A single tryptophan sat among the strands of the binding site on this bacterial phosphoesterase. With a phenylalanine, a leucine and several isoleucines, it offered a hydrophobic surface, while a helical stretch of the site mixed small nonpolar side chains with acidic and polar ones.

Target sequence: MRVIVISDTHGNYPALEKVFMRNTDADWLIHLGDGERELDRFVVSHPELSQKIIHVAGNCDYNSLSPEHFILPLPGGHRILATHGHLYGVNSSRERLKMLARANKCDIILFGHTHERFECTENGFKIMNPGSASCPRDGRPPSFGHIDISPAGIVLNIVSI

Starting minibinder, 63 residues: MSDAELRRRAILFMVARIVYLMEKFPDDPQVVRRLYEQVIELLREIGDDEGIEALVEWYRRRQ

The predicted pose of the binder on its target:
Amino acid sequence: MRVIVISDTHGNYPALEKVFMRNTDADWLIHLGDGERELDRFVVSHPELSQKIIHVAGNCDYNSLSPEHFILPLPGGHRILATHGHLYGVNSSRERLKMLARANKCDIILFGHTHERFECTENGFKIMNPGSASCPRDGRPPSFGHIDISPAGIVLNIVSI
Amino acid sequence: MSDAELRRRAILFMVARIVYLMEKFPDDPQVVRRLYEQVIELLREIGDDEGIEALVEWYRRRQ
Repeated sequence: MRVIVISDTHGNYPALEKVFMRNTDADWLIHLGDGERELDRFVVSHPELSQKIIHVAGNCDYNSLSPEHFILPLPGGHRILATHGHLYGVNSSRERLKMLARANKCDIILFGHTHERFECTENGFKIMNPGSASCPRDGRPPSFGHIDISPAGIVLNIVSI
Repeated sequence: MSDAELRRRAILFMVARIVYLMEKFPDDPQVVRRLYEQVIELLREIGDDEGIEALVEWYRRRQ
């Protein structure tokens, strides 16, 4: 199973389209927020991919129909907690995200908002921020996340665009 | 909550977004038809027969 994760596209449709169109064989295409307008444009342009696309609302996604967090069960008993993170103090720590993930038996935590890449394995969680696909704040190139899930385990990668 | 219940909630959020796009962009019948097919498949996955009936009637009226 493969999951592609993008976040904080902030109007950069070309970056969104490049990442998703290079990964159409993924099982899931997850957008972590702050890019709903270009995601909507992408879905309209590529309607055959709509069943693979999950979106959570970021702080810039005004009046969104998307939830602020999303729990996705996966094969092998894995669960993804996906959120933009702006409601959970992610600029300061991941502790509120870990509490929410534990309450929902999630072992993968995905967040955005900070525009900074982050990856760690901690207390039974694999945690990733894919960075911003548009305007990173960590001095690194724009990026997205790539998750492989198999009987051998979970592998997270952050990939430059 | 069970994986089945979480999956159902996930699919209903996806359906809501796709239906919104079908309503927002009505002038391209190929796009609307393709999105309609995607929503029908999602609703079948969760066994939402009432949702399927409503969507079929909504789509019929737009023809």

All structures here, and the effect of every sequence change, were inferred by computation rather than measured.

The binder began with two helices at the interface. The first laid Leu6, Ala10, Phe13 and Met14 across the region around the target's Trp28, Phe70 and Pro73. The second brought Arg34, Leu35, Gln38 and Leu42 to the target's stretch from Pro47 to Gln51. Each mutant was made from, and compared with, the best design so far, called the baseline.

## Mutant 1: Positions 3, 34 and 35

When the binder took on Asp3→Glu/Arg34→His/Leu35→Thr, the predicted result was a large loss of binding. Asp3 had formed a salt bridge with the target's Arg79, and Arg34 and Leu35 had both rested on its Pro47. The mutant could not be placed reliably, so its new contacts were unknown.

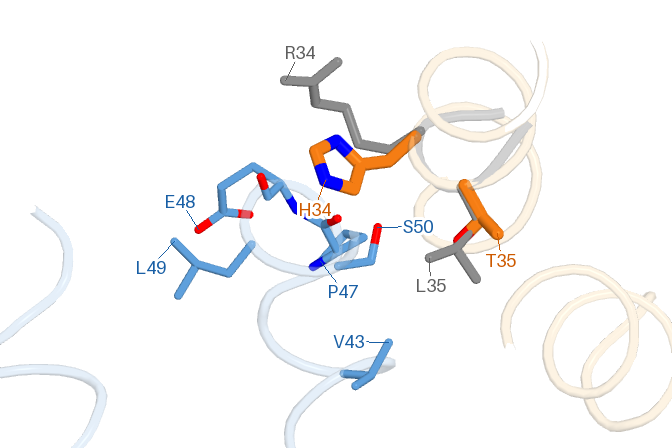
Arg34→His/Leu35→Thr laid onto the baseline pose, with old side chains gray, new ones orange, and target residues, including Pro47 and Glu48, blue. Each close-up shows one of several predicted models, with close polar atoms joined by dashes; the text counts only contacts that most of the models share.

## Mutant 2: Positions 13 and 34

With Phe13→Val/Arg34→Met in place, predicted binding fell. Phe13 had covered the target's Pro67 and Phe70, but the binder now docked differently: Val13 met the target's Val43, and Met34 its Phe70 and Ile71. Losing the broad aromatic ring may have loosened the original arrangement.

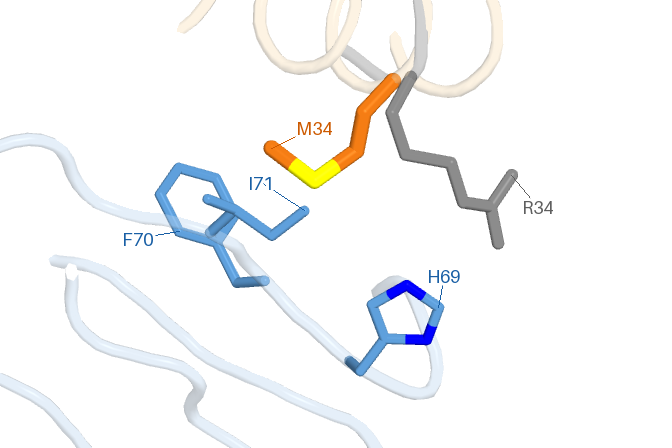
Arg34→Met near the target's Phe70 and Ile71, with the old binder laid onto the new pose.

## Mutant 3: Positions 14, 24 and 42

Carrying Met14→Gln/Lys24→Phe/Leu42→Val, the design was expected to bind far more weakly than the baseline. Met14 had lain against the target's Trp28 and Gln51, Leu42 also touched that glutamine, and Lys24 only grazed the target's Asp40. No dependable pose emerged, though a polar amide may have been a poor substitute for methionine beside the tryptophan.

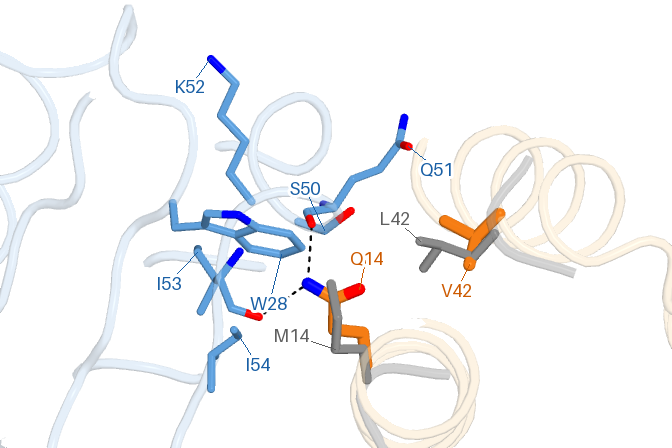
Met14→Gln/Leu42→Val near the target's Trp28 and Gln51.

## Mutant 4: Three aromatic rings

Arg7→Phe/Met14→Trp/Leu35→Trp was predicted to be strongly affinity-reducing. Arg7 had merely brushed the target's Trp28 and Pro73, whereas Met14 and Leu35 were already seated in the interface. Two bulky tryptophans may have overcrowded it, but there was no trustworthy pose to confirm this.

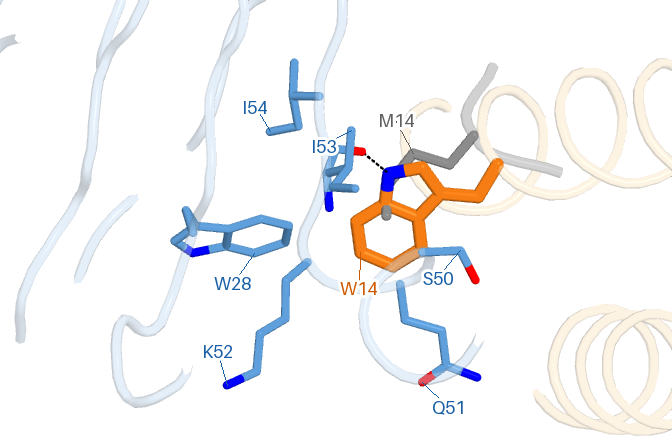
Met14→Trp near the target's Trp28, Gln51 and Ile54.

## Mutant 5: Positions 6, 21 and 38

Giving the binder Leu6→Gln/Leu21→Arg/Gln38→Ala led to a large computed loss of binding. Leu6 had nestled among the target's Ile71, Pro73 and Arg79, Leu21 had met its Asp40 and Val43, and Gln38 had hydrogen-bonded to its Gln51. With two hydrophobic side chains and that amide removed together, the binder found no convincing position.

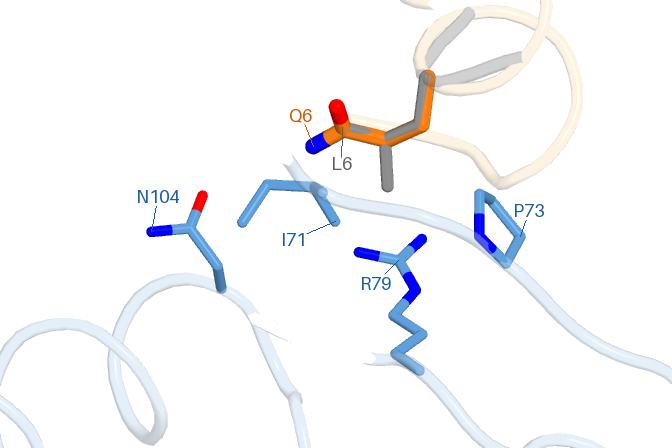
Leu6→Gln near the target's Ile71, Pro73 and Arg79.

## Mutant 6: Positions 21, 25 and 41

With Leu21→Met/Phe25→Val/Glu41→Leu, modelled binding fell steeply. Met21 still reached the target's Asp40 and Val43, Val25 kept its hold on the target's Val44, and position 41 stayed marginal. Elsewhere, the binder's Gln38 stopped packing against the target's Gln51, but such modest changes hardly explained the size of the drop.

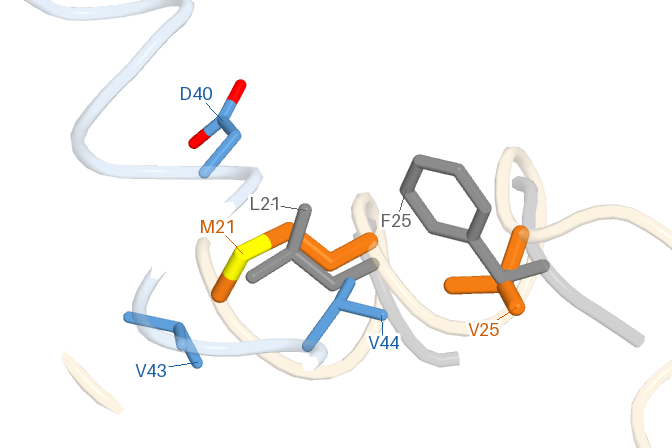
Leu21→Met/Phe25→Val beside the target's Asp40, Val43 and Val44.

## Mutant 7: Positions 13, 34 and 42

Bearing Phe13→Trp/Arg34→Leu/Leu42→Phe, the design was predicted to be a much weaker binder. Leu34 and Phe42 kept their predecessors' partners, and the binder's Gln38 even gained a backbone hydrogen bond with the target's Gln51. Trp13, however, touched the target's Pro67 without its Phe70, suggesting that the larger ring fitted less well.

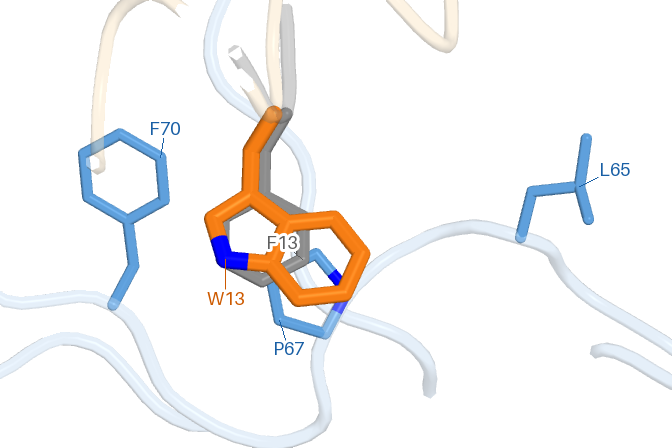
Phe13→Trp beside the target's Leu65, Pro67 and Phe70.

## Mutant 8: Positions 9, 14 and 34

The prediction for Arg9→Gln/Met14→Gln/Arg34→Met was reduced affinity. The binder adopted another pose, in which Gln14 had left the target's Trp28, both new glutamines only skimmed the surface, and Met34 lay on the target's Phe70 and Ile71. Met34 had done the same in mutant 2, so it may have favored a competing way to dock.

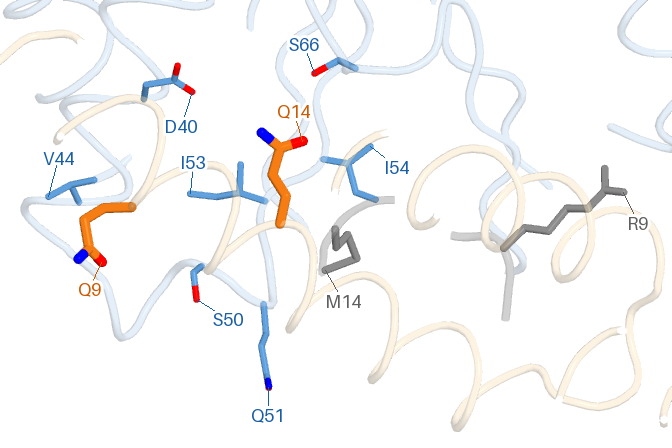
Arg9→Gln/Met14→Gln with target residues including Asp40, Val44 and Ser66.

## Mutant 9: Positions 18 and 39

When the binder took on Ile18→Asn/Val39→Ser, the predicted result was an improvement in binding. Ile18 had simply leaned on the target's Ser50, whereas Asn18 hydrogen-bonded to it, plausibly a better match for a small polar residue. Position 39 made no consistent target contact before or after, although an indirect contribution could not be excluded. Both substitutions entered the baseline.

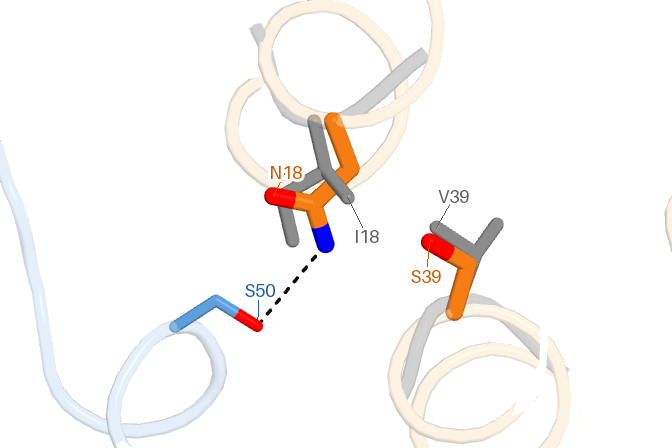
Ile18→Asn/Val39→Ser with the target's Ser50.

## Mutant 10: Positions 7, 17 and 38

With Arg7→Val/Arg17→Thr/Gln38→Tyr in place, computed binding fell sharply. Arg17 had made salt bridges with the target's Glu36 and Asp40 and a hydrogen bond to its Ser66, none of which the short Thr17 retained. Tyr38 lacked the hydrogen bond to the target's Gln51, and Val7 touched its Pro73 instead of Trp28. The binder's Asn18 also lost its hydrogen bond, and a new salt bridge from Lys24 to the target's Asp40 apparently could not compensate.

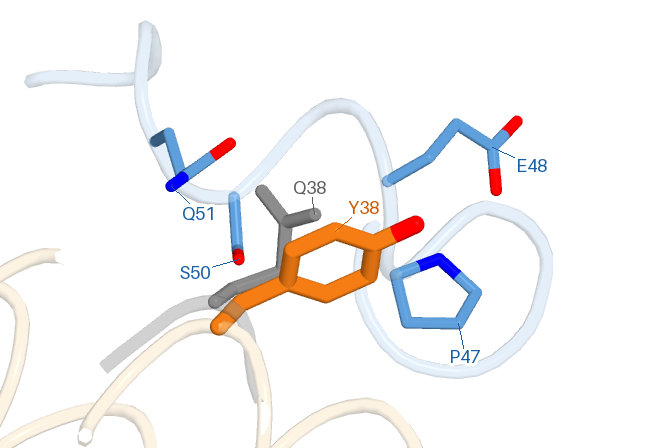
Gln38→Tyr beside the target's Pro47, Glu48 and Gln51.

## Mutant 11: Positions 10, 16 and 22

Carrying Ala10→Val/Ala16→Lys/Met22→Ile, the design was expected to bind more strongly than the baseline. Ala10 had reached only the target's Phe70, while Val10 added its Ile54 and Leu72, probably filling spare hydrophobic space. Lys16 settled against the target's Leu65, position 22 stayed out of the interface, and the binder's Phe13 slipped off the target's Phe70. The three substitutions shared the credit and were carried forward.

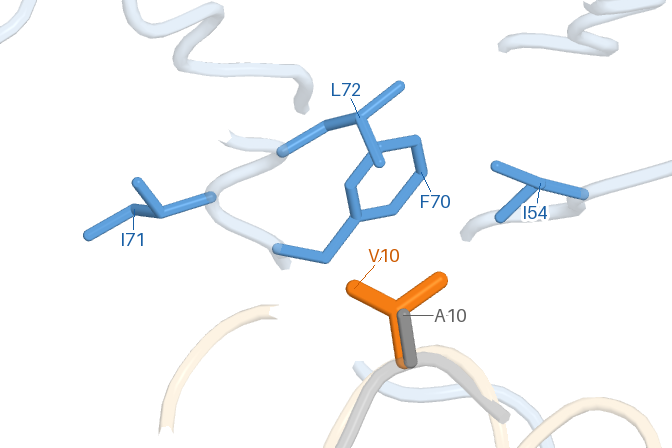
Ala10→Val among the target's Ile54, Phe70 and Leu72.

## Mutant 12: Positions 6, 31 and 41

Leu6→Tyr/Val31→Phe/Glu41→Asp was modelled as strongly affinity-reducing. Positions 6 and 31 essentially traded partners in a different pose, with Tyr6 on the target's Val44 and Phe31 on its Phe70, Ile71 and Pro73. Asp41 made no lasting contact. The rings may have been too large for the spaces that leucine and valine had occupied.

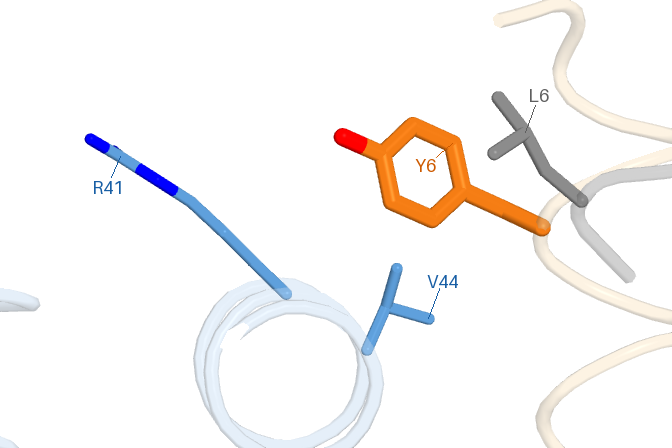
Leu6→Tyr near the target's Arg41 and Val44, with the old binder laid onto the new pose.

## Mutant 13: Positions 10, 16 and 42

Introducing Val10→Thr/Lys16→Ala/Leu42→Ile brought a large predicted loss of binding. The pose shifted, taking Thr10 to the target's Asp40 and Val43. Ala16 lost the target's Leu65, and the binder's Gln38 and Ile42 came away from the target's Gln51. Threonine resembles valine in shape, but its hydroxyl may have been costly to bury among nonpolar side chains.

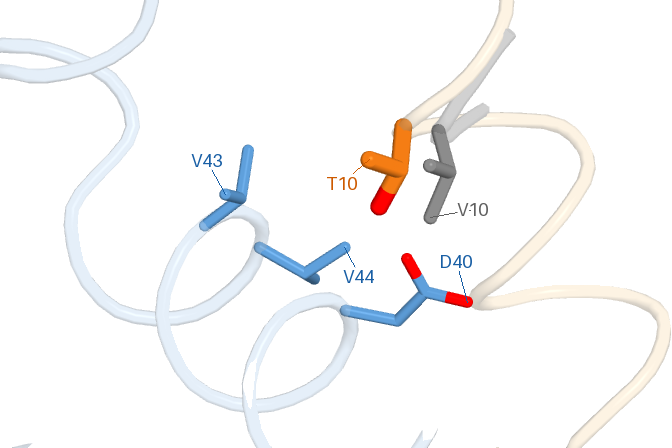
Val10→Thr near the target's Asp40 and Val43, with the old binder laid onto the new pose.

## Mutant 14: Positions 7, 25 and 42

With Arg7→Met/Phe25→Val/Leu42→Lys in place, predicted binding stayed about level. Met7 spread over the target's Trp28, Leu72 and Pro73, Val25 remained on its Val44, and Lys42 hydrogen-bonded to the backbone of its Gln51. The binder's Gln38 swapped a hydrogen bond to that glutamine for bonds to the target's Ser50. Gains and losses may have cancelled, and the baseline remained mutant 11.

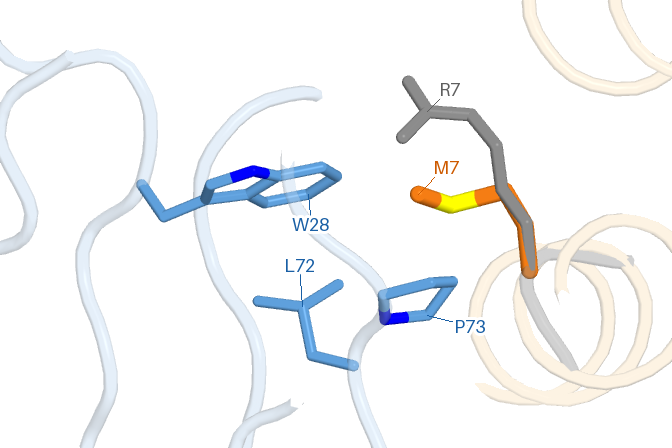
Arg7→Met beside the target's Trp28, Leu72 and Pro73.

## Mutant 15: Positions 17, 35 and 42

Bearing Arg17→His/Leu35→Ile/Leu42→Ile, the design was computed to be a far weaker binder. No reliable pose was found. Histidine, shorter than arginine and mostly uncharged, probably could not maintain the links to the target's Glu36, Asp40 and Ser66. The isoleucines may also have disturbed packing at its Pro47 and Gln51.

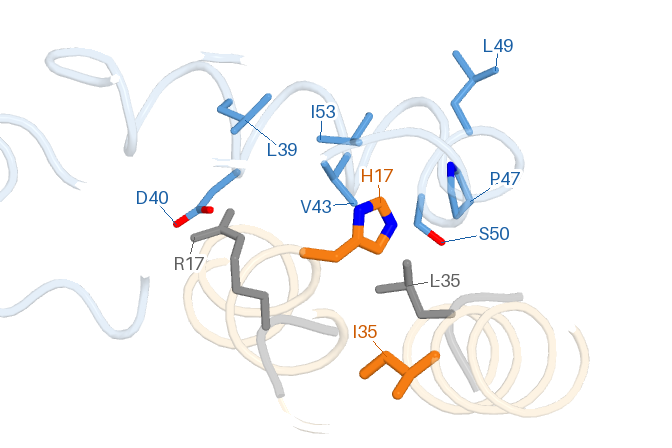
Arg17→His/Leu35→Ile laid onto the baseline pose near the target's Asp40 and Pro47.

## Mutant 16: Positions 6, 20 and 42

The prediction for Leu6→Phe/Tyr20→Phe/Leu42→Tyr was greatly reduced affinity. In a rearranged complex, Phe6 met the target's Asp40, Arg41 and Val44, Phe20 its Trp28 and Gln51, and Tyr42 its Leu65. As in mutant 12, a ring at binder position 6 ended up away from the leucine's old seat by the target's Pro73.

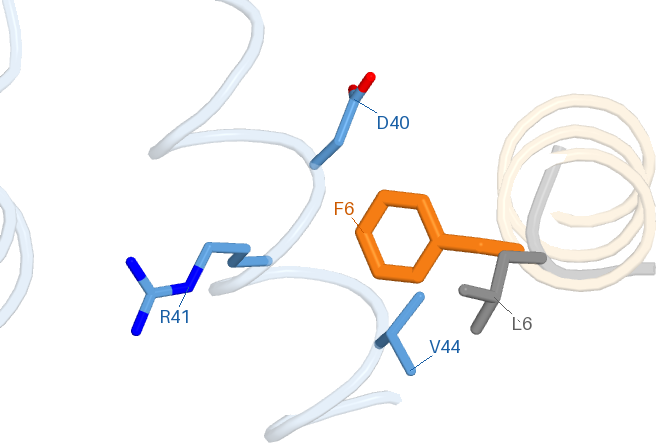
Leu6→Phe near the target's Asp40, Arg41 and Val44, with the old binder laid onto the new pose.

## Mutant 17: Positions 7, 18 and 35

Once the binder took on Arg7→Ile/Asn18→Ser/Leu35→Val, the modelled result was a large loss of binding. Ile7 made firmer contact with the target's Pro73, and Ser18 only grazed its Ser50, as Asn18 did in this baseline. The clearest loss was at Val35, which scarcely reached the target's Pro47, hinting that leucine's length mattered.

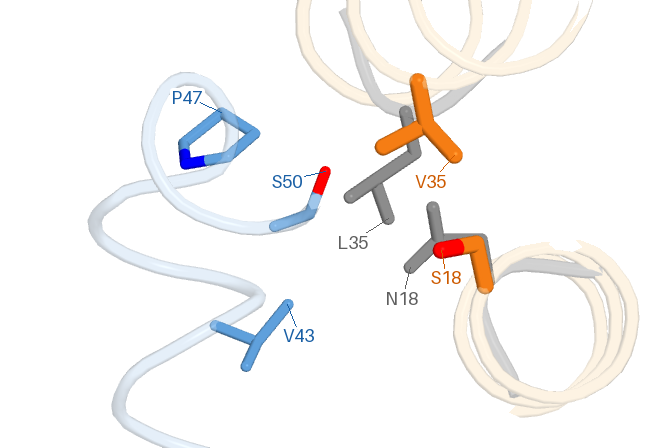
Asn18→Ser/Leu35→Val near the target's Val43, Pro47 and Ser50.

## Mutant 18: Positions 6 and 34

With Leu6→Asn/Arg34→Ile, expected binding fell. Arg34 had rested on the target's Pro47 and formed a salt bridge with its Glu48, which isoleucine could not do. The binder docked differently, with Asn6 on the target's Val44 and Ile34 just brushing its Ile71. Either the lost charge or the lost leucine could have been responsible.

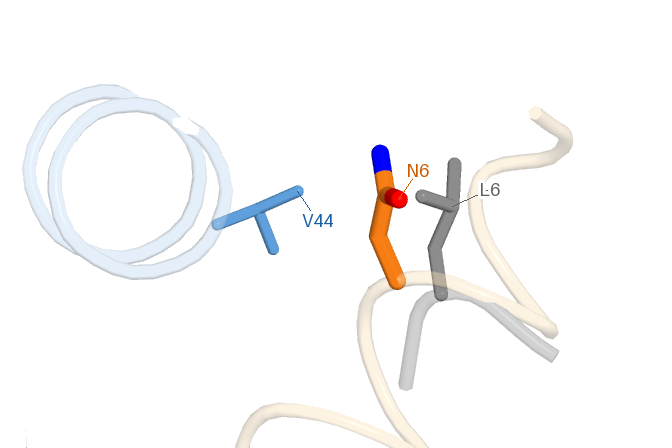
Leu6→Asn near the target's Val44, with the old binder laid onto the new pose.

## Mutant 19: Positions 7, 14 and 25

Carrying Arg7→Phe/Met14→Ile/Phe25→His, the design was predicted to be a stronger binder than the baseline. Ile14 kept the target's Gln51 but gave up its Trp28 and Ile54, while Phe7 and the binder's Val10 now pressed against that tryptophan. His25 stayed on the target's Val44, and the binder's Phe13 regained the target's Phe70.

Better hydrophobic packing may have outweighed the loss of Arg17's salt bridge to the target's Asp40 and Gln38's contacts with the target's Glu48. Phe7 had also appeared in mutant 4, which suggested that its companions mattered. All three substitutions were kept.

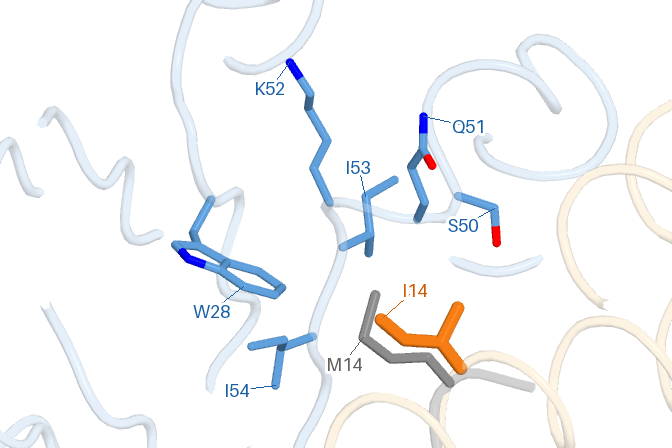
Met14→Ile near the target's Trp28, Gln51 and Ile54.

## What the target wanted

Mutant 19 was the best design overall, with far better predicted binding than the start. It combined Arg7→Phe/Ala10→Val/Met14→Ile/Ala16→Lys/Ile18→Asn/Met22→Ile/Phe25→His/Val39→Ser.

Final sequence: MSDAELFRRVILFIVKRNVYLIEKHPDDPQVVRRLYEQSIELLREIGDDEGIEALVEWYRRRQ

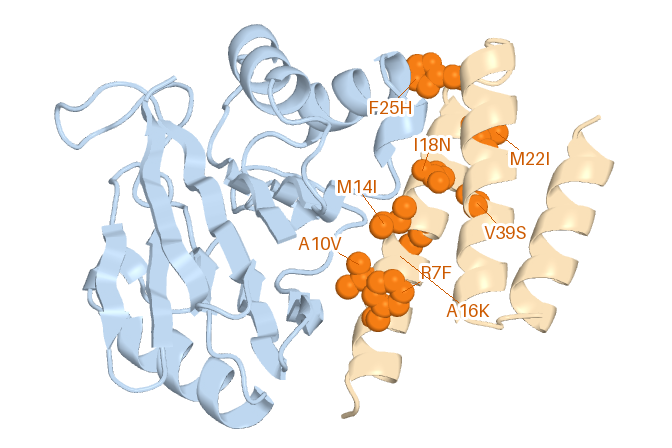
The final complex, with the target pale blue, the binder pale orange and side chains that differ from the start as orange spheres.

The predictions favored a hydrophobic face on the binder's first helix: leucine at 6 against the target's Ile71 and Pro73, phenylalanine at 7 on its Trp28, valine at 10 among its Trp28, Ile54, Phe70 and Leu72, and phenylalanine at 13 across its Pro67 and Phe70. Medium-sized nonpolar side chains at binder positions 14, 21 and 35 extended the packing to the target's Gln51, Val43 and Pro47, respectively.

They also favored polar partners around the target's Ser50 and Gln51, where the binder's Arg17, Asn18 and Gln38 ended up making hydrogen bonds, while its Asp3 paired with the target's Arg79 and its Arg34 lay beside the target's Glu48.

Because substitutions always came in groups, the warnings were inferences too. The predictions favored keeping Leu6, Phe13, Arg17, Leu21, Arg34, Leu35 and Gln38 in the binder, and avoiding polar side chains at 6, 10 and 14, aromatic rings at 6, and tryptophan at 13, 14 and 35.